The binder, an antibody Fv, covered a surface of thiopurine S-methyltransferase from Halochromatium salexigens made up of largely hydrophobic strands, the N-terminal segment and a stretch of loop and helix bearing charged residues.

Target sequence: MGLYRAGKRESLPRDVRHLAKLLPDGVRSLLITLEYDQSRMKGPPFSVAEREVRTLFEPSFQVETLSVFDALAESPRFRARGLEALSERIYRLQRCARTP

Starting design: VH: EVQLVESGGGLVQPGGSLRLSCAASGFTFRRFFIHWVRQAPGKGLEWVAYILPVVGYTYYADSVKGRFTISADTSKNTAYLQMNSLRAEDTAVYYCARSPPFPPYLSMDYWGQGTLVTVSS VL: DIQMTQSPSSLSASVGDRVTITCRASQSIDNYLAWYQQKPGKAPKLLIYSATSLESGVPSRFSGSRSGTDFTLTISSLQPEDFATYYCQQYNSTPLTFGQGTKVEIK

Folding the sequences together gives this model.
């Protein structure tokens, strides 16, 4: 099992391409993302919406949404920074088989 | 109020089995990592295993792999540690702890008070 | 596996002293380092996460710092309630690993 987190927002497409080259076919990983108003908080962690996850990963991965959760109430550190909404999402990423 | 309450500890002979429970309350159990961490008498902390209940993902320390099984029942907000083939070196206080899947990630922000497992003839 | 080497293993100090405890990771762990305090007969308590961030409710006399793979917990003015054993823990990768602990005793 792998746990992936983004380093910088602008490098995210490159990071995804790198993972796609490194991971063996069929390997499953967890991706945990937050979705919030990026104008309220700069990150890290960065806000990554589900549409963005699918655009970035689906070329090389099967993406399954495993959990969507309203996380604000249980995230006092984020509330202290002024967020009024916070969604936590967990995805299973499975590396698509490459043609031989 | 976040609470984790361990139970099921006791005295057991080498080669025996024991099942520990960690009853959780005050948070959304299924989305947090639940850990077992043990501490032998007079010794330091040793991480044993974790589970992420919403997806059923587990990982074990090499010292317990193949002998211990961590599981969770999300309907009961309870994690379990099934311990088989127990050895004297498994004698410890066993803590359960939680950590979120986002920052501070796998740092353990709440711990139970522990349950003592003694493996002795 | 990532080994966490903590030093010293014990120290004696007086109330009011500045106390420094160090922890070295055997490889890069970024900022994924936590510090815990444990009093006899009690569960560990999280003090610092992400190497430098103070957990809510923890007194400001506690601070954490990082230089490469070297991490430091500092107590700026030791109080009677700070006599305890302190552990670092990396959470960069599995298996999760703790330092051996540092016992802070009254002089």
């Amino acid at each position: 099992m792998g746990l992936y987190r983004a380093g910088k927002r602008e490098s995210l497409p490159r990071d995804v391409r790198h993972l796609a080259k490194l991971l063996p076919d069929g390997v499953r990983s967890l991706l945990i993302t937050l979705e919030y108003d990026q104008s309220r908080m700069k990150g890290p962690p960065f806000s990554v919406a589900e549409r963005e996850v699918r655009t970035l990963f689906e070329p090389s991965f099967q993406v399954e949404t495993l959990s969507v959760f309203d996380a604000l109430a249980e995230s006092p550190r984020f509330r202290a920074r002024g967020l009024e909404a916070l969604s936590e999402r967990i995805y299973r990423l499975q590396r698509c088989a490459r043609t031989p | 109020e976040v609470q984790l309450v361990e139970s099921g500890g006791g005295l057991v002979q080498p080669g025996g089995s024991l099942r520990l429970s960690c009853a959780a309350s005050g948070f959304t159990f299924r989305r947090f990592f639940i850990h077992w961490v043990r501490q032998a008498p007079g010794k330091g902390l040793e991480w044993v295993a974790y589970i992420l209940p919403v997806v059923g993902y587990t990982y074990y320390a090499d010292s317990v792999k193949g002998r211990f099984t961590i599981s969770a029942d999300t309907s009961k907000n309870t994690a379990y540690l099934q311990m088989n083939s127990l050895r004297a070196e498994d004698t410890a206080v066993y803590y359960c702890a939680r950590s979120p899947p986002f920052p501070p990630y796998l740092s353990m922000d709440y711990w139970g008070q522990g349950t003592l497992v003694t493996v002795s003839s | 596996d990532i080994q966490m080497t903590q030093s010293p293993s014990s120290l004696s100090a007086s109330v009011g002293d500045r106390v420094t405890i160090t922890c070295r990771a055997s490889q890069s762990i970024d900022n994924y380092l936590a510090w815990y305090q444990q009093k006899p007969g009690k569960a560990p308590k999280l003090l610092i996460y992400s190497a430098t961030s103070l957990e809510s409710g923890v007194p400001s006399r506690f601070s954490g710092s990082r230089s490469g793979t070297d991490f430091t917990l500092t107590i700026s003015s030791l109080q009677p309630e700070d006599f305890a054993t302190y552990y670092c823990q990396q959470y960069n990768s599995t298996p999760l690993t703790f330092g051996q602990g540092t016992k802070v005793e009254i002089k």

All structures and binding effects described here were computed, and none was measured. Numbering is sequential along each chain. Binder residues are marked VH or VL, and unmarked residues belong to the target. Each step was compared with the reference, the best design up to that point.

## Step 1: VH Phe32Gly and VL Glu55Arg

This pair scored level with the starting design and was not kept. VH Phe32 had packed against Glu74, and VL Glu55 had formed a salt bridge with Arg77. Neither replacement held a steady contact, although new backbone hydrogen bonds from CDR-H3 to Arg5 may have compensated.

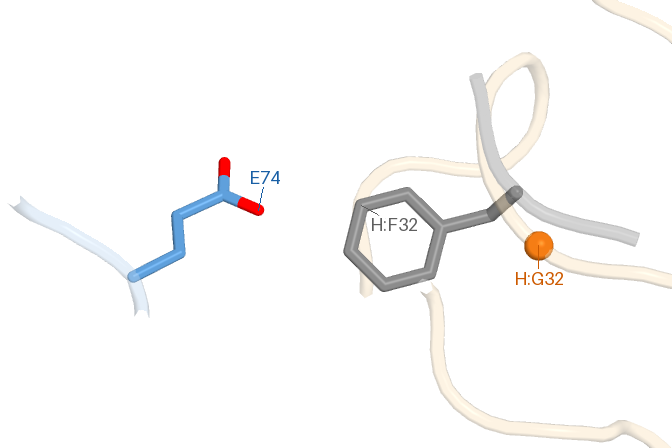
VH Phe32Gly beside Glu74, with the old side chain gray, the new one orange and target residues blue. Only one of the repeated predictions is pictured each time, with dashes for its possible hydrogen bonds; the text counts only contacts that most of the models share.

## Step 2: VH Arg31Lys and VH Val55Met

Together these substitutions gave a poorer predicted binder. VH Arg31 had packed on Phe69 and formed salt bridges with Glu74 and Glu88, while VH Val55 lay against Leu30 and Leu66. The variant could not be placed reliably on the target, and neither substitution could be singled out.

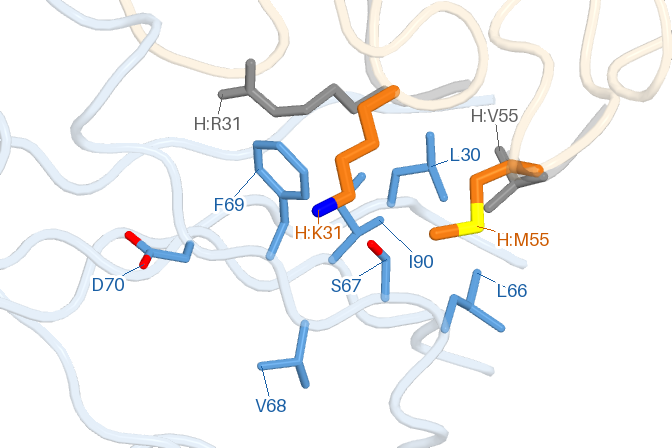
VH Arg31Lys and VH Val55Met overlaid on the reference pose, near Leu30, Leu66 and Phe69.

## Step 3: VL Tyr32Phe

VL Tyr32Phe left the score essentially unchanged and was set aside. The ring still packed on Arg5 but, without its hydroxyl, no longer hydrogen-bonded to it. That bond apparently contributed little.

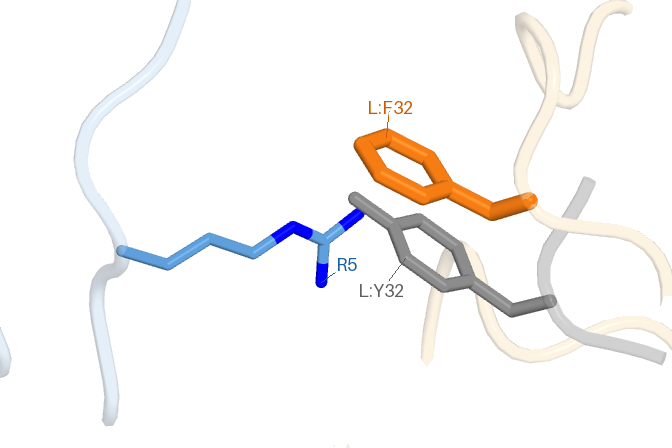
VL Tyr32Phe beside Arg5.

## Step 4: VH Tyr50Val

With VH Tyr50Val, the design scored on a par with the reference, which was retained. Neither side chain made steady contact with the target, and added packing of VH Val55 on Ile90 brought no evident benefit.

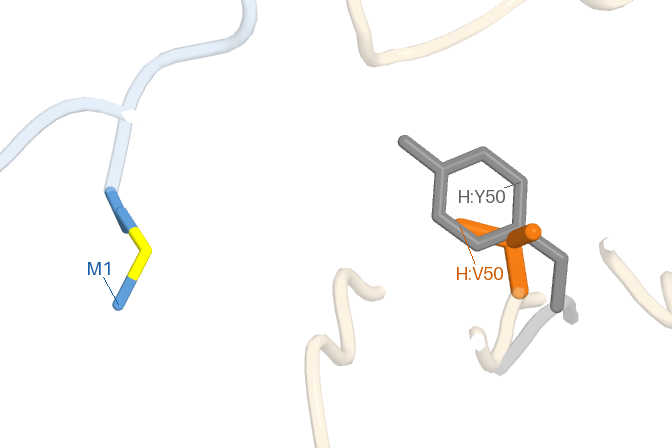
VH Tyr50Val shown with Met1.

## Step 5: VH Arg31His and VH Tyr50Ala

This combination scored below the reference and yielded no dependable pose. Histidine is shorter than arginine and mostly uncharged, so it probably could not reproduce the salt bridges to Glu74 and Glu88. VH Tyr50 had made no steady contact, but cutting it to alanine may have removed support from neighboring loops. The two effects were not separated.

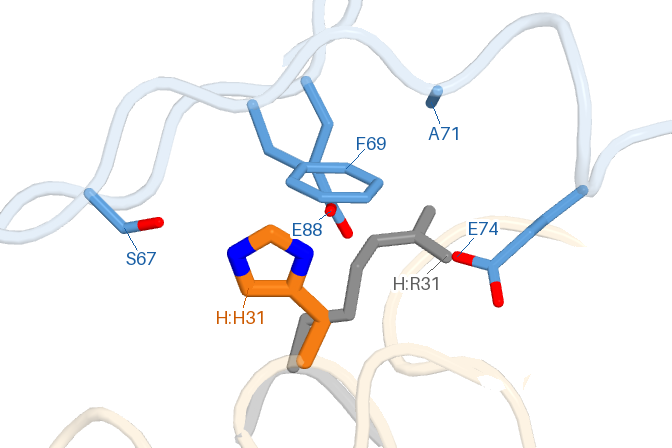
VH Arg31His overlaid on the reference pose, near Phe69, Glu74 and Glu88.

## Step 6: VH Phe102His

VH Phe102His produced a far better predicted binder, which became the reference. Phenylalanine had packed on Leu34 and Glu88, whereas histidine kept Leu34 and reached Phe78. A smaller, polar ring plausibly suited a site mixing hydrophobic and acidic groups, though the contacts alone did not explain so large a gain.

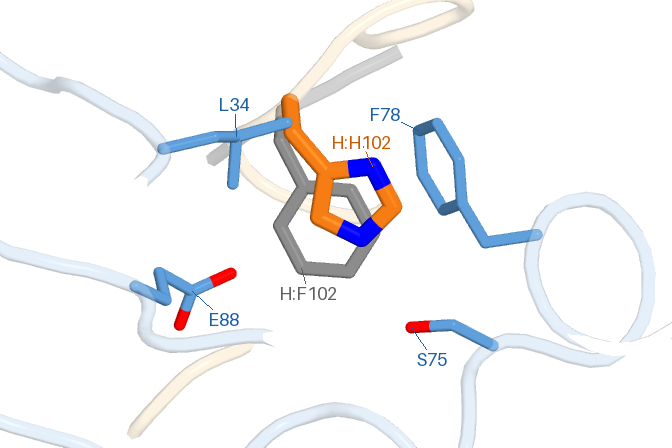
VH Phe102His among Leu34, Ser75, Phe78 and Glu88.

## Step 7: VH Leu52Val

The VH Leu52Val variant scored below the new reference. Leucine had grazed Ile32 and Ile90, and the shorter valine only brushed Leu30. It may have filled this hydrophobic patch less well, but such faint contacts offered little explanation.

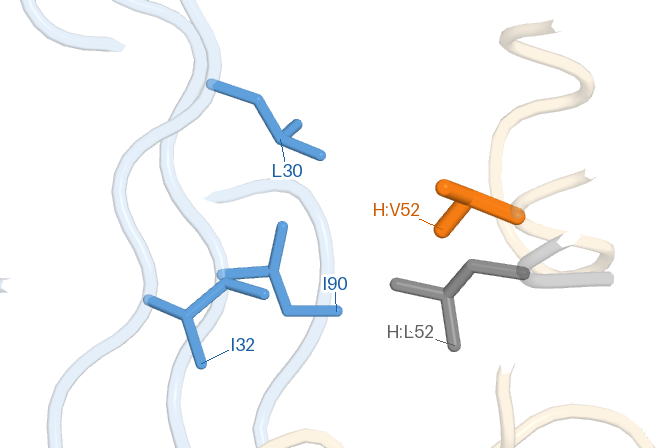
VH Leu52Val near Leu30, Ile32 and Ile90.

## Step 8: VH Arg31Asn and VL Tyr32Asp

These substitutions scored above the reference, and both were carried forward. VH Asn31 kept the packing on Phe69 but gave up the Ala71 contact and both salt bridges, which were therefore dispensable in this setting. VL Tyr32 had by then lost steady contact with the target, and aspartate lightly touched Arg5. The pair made the binder more negative, possibly suiting the basic N-terminal segment, but neither substitution was tested alone.

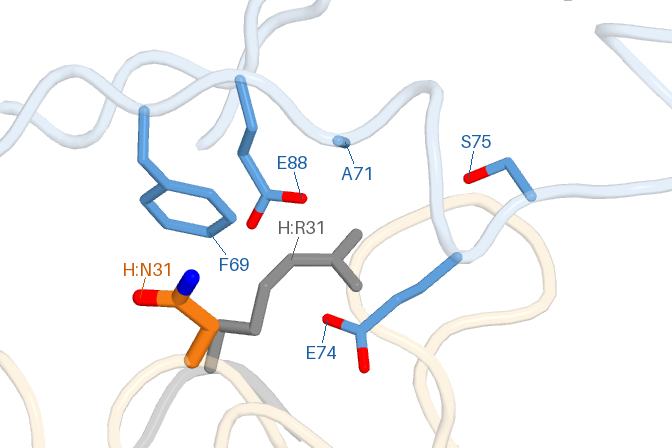
VH Arg31Asn near Phe69, Ala71, Glu74 and Glu88.

## Step 9: VH Tyr105Trp

VH Tyr105Trp was neither a better nor a poorer predicted binder and was not adopted. Tryptophan kept the tyrosine's contacts with Arg5, Ile32 and Glu88 and added Leu34. Extra aromatic surface here seemed to offer no advantage.

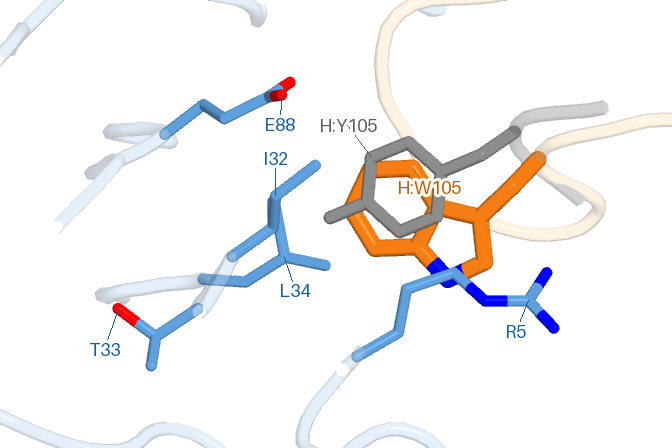
VH Tyr105Trp among Arg5, Ile32, Leu34 and Glu88.

## Step 10: VH Phe32Tyr and VH Tyr105Phe

The design carrying both scored above the reference and replaced it. VH Tyr32 hydrogen-bonded to Glu74, where phenylalanine had only packed. VH Phe105 retained Arg5 but left Ile32 and Glu88, and VH His102 gained a hydrogen bond to Glu88. Supplying donors to the two carboxylates may have outweighed the loss of two VL backbone bonds to Arg5, although the credit could not be divided.

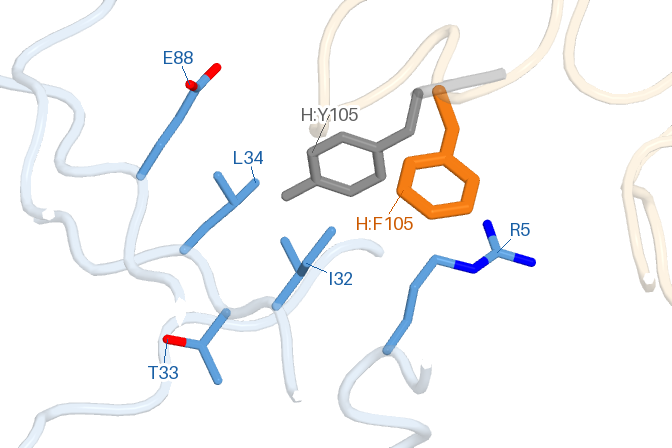
VH Tyr105Phe near Arg5, Ile32 and Glu88.

## Step 11: VH Phe105Glu

A better predicted binder resulted from VH Phe105Glu, and it became the reference. Packing on Arg5 gave way to a salt bridge with Arg77, while VH Tyr32 and VH Pro101 settled against Phe69. Charge pairing thus appeared more useful at this position than any of the three rings tried.

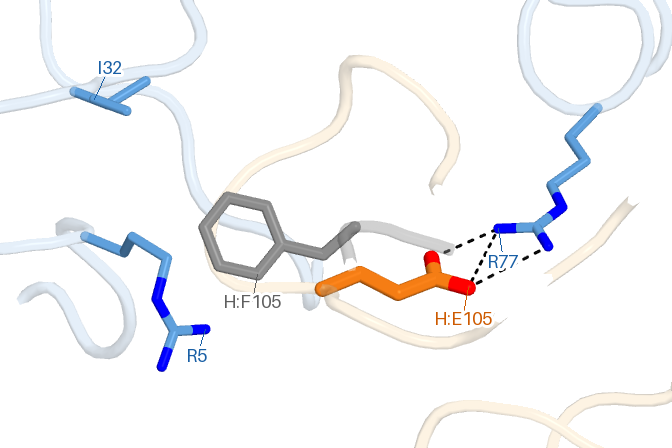
VH Phe105Glu with Arg5, Ile32 and Arg77.

## Step 12: VH Thr28His and VH Pro104Tyr

The pair scored below the reference. VH His28 preserved the threonine's contacts with Phe69 and Glu74. VH Tyr104 lost the proline's backbone bond to Arg5, but reached Lys8, Leu34 and Pro45 and hydrogen-bonded to the backbone of Ala6 and Gly7. Elsewhere, hydrogen bonds from VH Tyr57 to Met1 and from VH His102 to Ser75 disappeared. Removing the rigid proline may have disturbed the fit despite the added contacts, though its effect was not isolated.

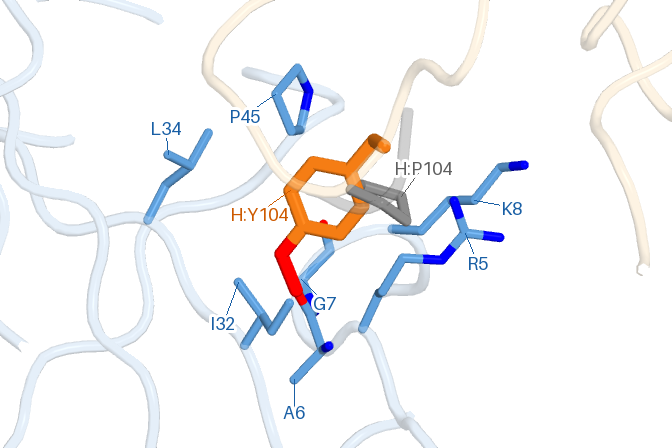
VH Pro104Tyr near Arg5, Ala6, Gly7, Lys8, Leu34 and Pro45.

## Step 13: VH Thr28Ile and VH Tyr57Phe

This variant was a far poorer predicted binder. Each substitution removed a hydroxyl: VH Ile28 lost the side-chain hydrogen bond to Glu74, and VH Phe57 lost the bond to the Met1 backbone. Both still packed on the target, suggesting that nonpolar contact could not replace these bonds, though the share of each was unknown.

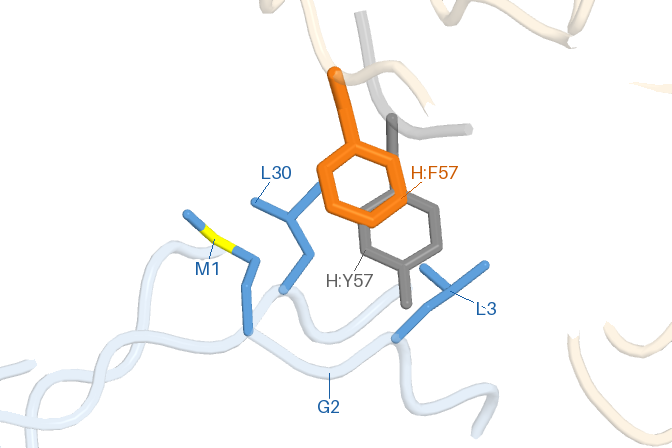
VH Tyr57Phe beside Met1, Leu3 and Leu30.

## Step 14: VH Tyr57Asp

On its own, VH Tyr57Asp scored below the reference. Aspartate touched Leu30 but lost both the Leu3 packing and the hydrogen bond to Met1. A short, charged side chain probably suited these leucines poorly, whereas tyrosine offered both a ring and a hydrogen-bond donor.

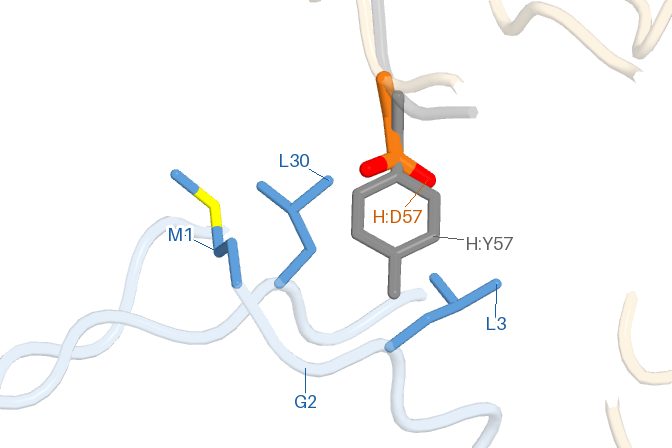
VH Tyr57Asp beside Met1, Leu3 and Leu30.

## Step 15: VH Pro104Arg and VL Tyr49Phe

These two substitutions made a poorer predicted binder. VL Phe49 packed on Arg77 as tyrosine had. VH Arg104 kept the backbone bond to Arg5 but lost the proline's packing on Arg5, Ala6 and Gly7. As in step 12, the bonds to Met1 and Ser75 vanished, consistent with proline shaping the loop, although it was again not replaced alone.

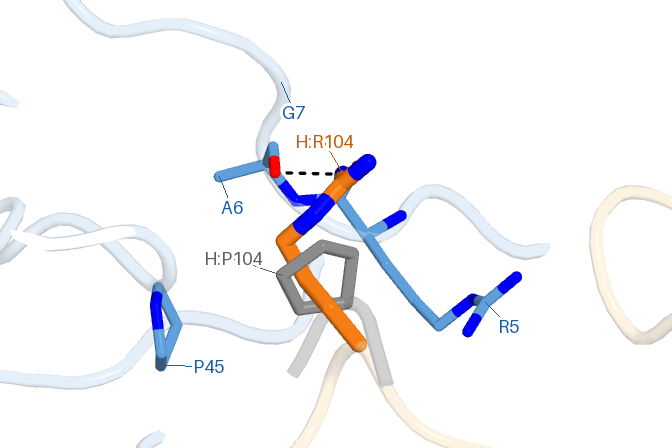
VH Pro104Arg near Arg5, Ala6, Gly7 and Pro45.

## Step 16: VH Val55Trp

VH Val55Trp scored far below the reference, and no convincing binding pose emerged. Valine had nestled against Leu30, Leu66 and Ile90, where tryptophan was probably too bulky. The result with methionine in step 2 was compatible with such a size limit.

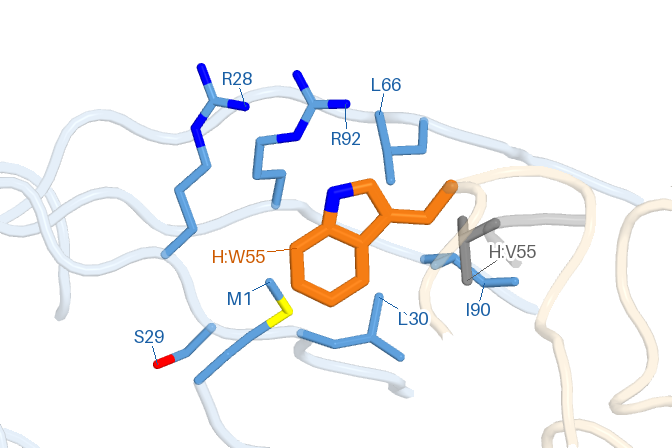
VH Val55Trp near Leu30, Leu66 and Ile90.

## Final design

The best design came from step 11. It carried VH Arg31Asn, VH Phe32Tyr, VH Phe102His, VH Tyr105Glu and VL Tyr32Asp, and was a far better predicted binder than the starting design, with a confidently modelled interface.

Final sequence: VH: EVQLVESGGGLVQPGGSLRLSCAASGFTFRNYFIHWVRQAPGKGLEWVAYILPVVGYTYYADSVKGRFTISADTSKNTAYLQMNSLRAEDTAVYYCARSPPHPPELSMDYWGQGTLVTVSS VL: DIQMTQSPSSLSASVGDRVTITCRASQSIDNDLAWYQQKPGKAPKLLIYSATSLESGVPSRFSGSRSGTDFTLTISSLQPEDFATYYCQQYNSTPLTFGQGTKVEIK

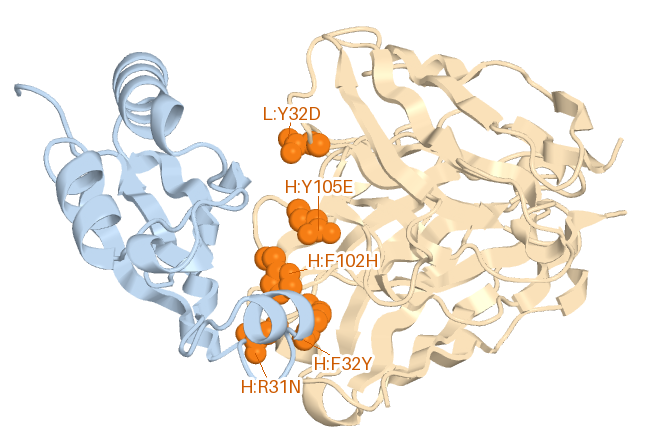
The final complex, with the target pale blue, the binder pale orange and side chains that differ from the start as orange spheres.

## What the predictions favored

On the hydrophobic strands, the predictions favored a compact nonpolar residue at VH 55 against Leu30, Leu66 and Ile90, and leucine over valine at VH 52. Tyrosine suited VH 57, covering Leu3 and Leu30 while bonding to the Met1 backbone.

Around Phe69 and Glu74, the best design used neutral hydrogen-bonding residues: VH Thr28 and VH Tyr32 bonded to Glu74, and VH Asn31 to Ser67. Support for each came from paired substitutions. In CDR-H3, histidine at VH 102 gave the largest gain and finally lay against Ser75 and Phe78. VH Pro103 covered Ile32 and Leu34, and VH Pro104 followed Arg5 to Gly7.

The basic residues were met by acids, with VH Glu105 and VL Glu55 pairing with Arg77, and VL Asp30 with Lys8. Only the first of these was isolated as a gain.

The predictions argued against bulk at VH 55, aspartate at VH 57 and, less directly, replacing VH Pro104 or removing the hydroxyls of VH Thr28 and VH Tyr57 together. Additional contacts did not in themselves make a better predicted binder.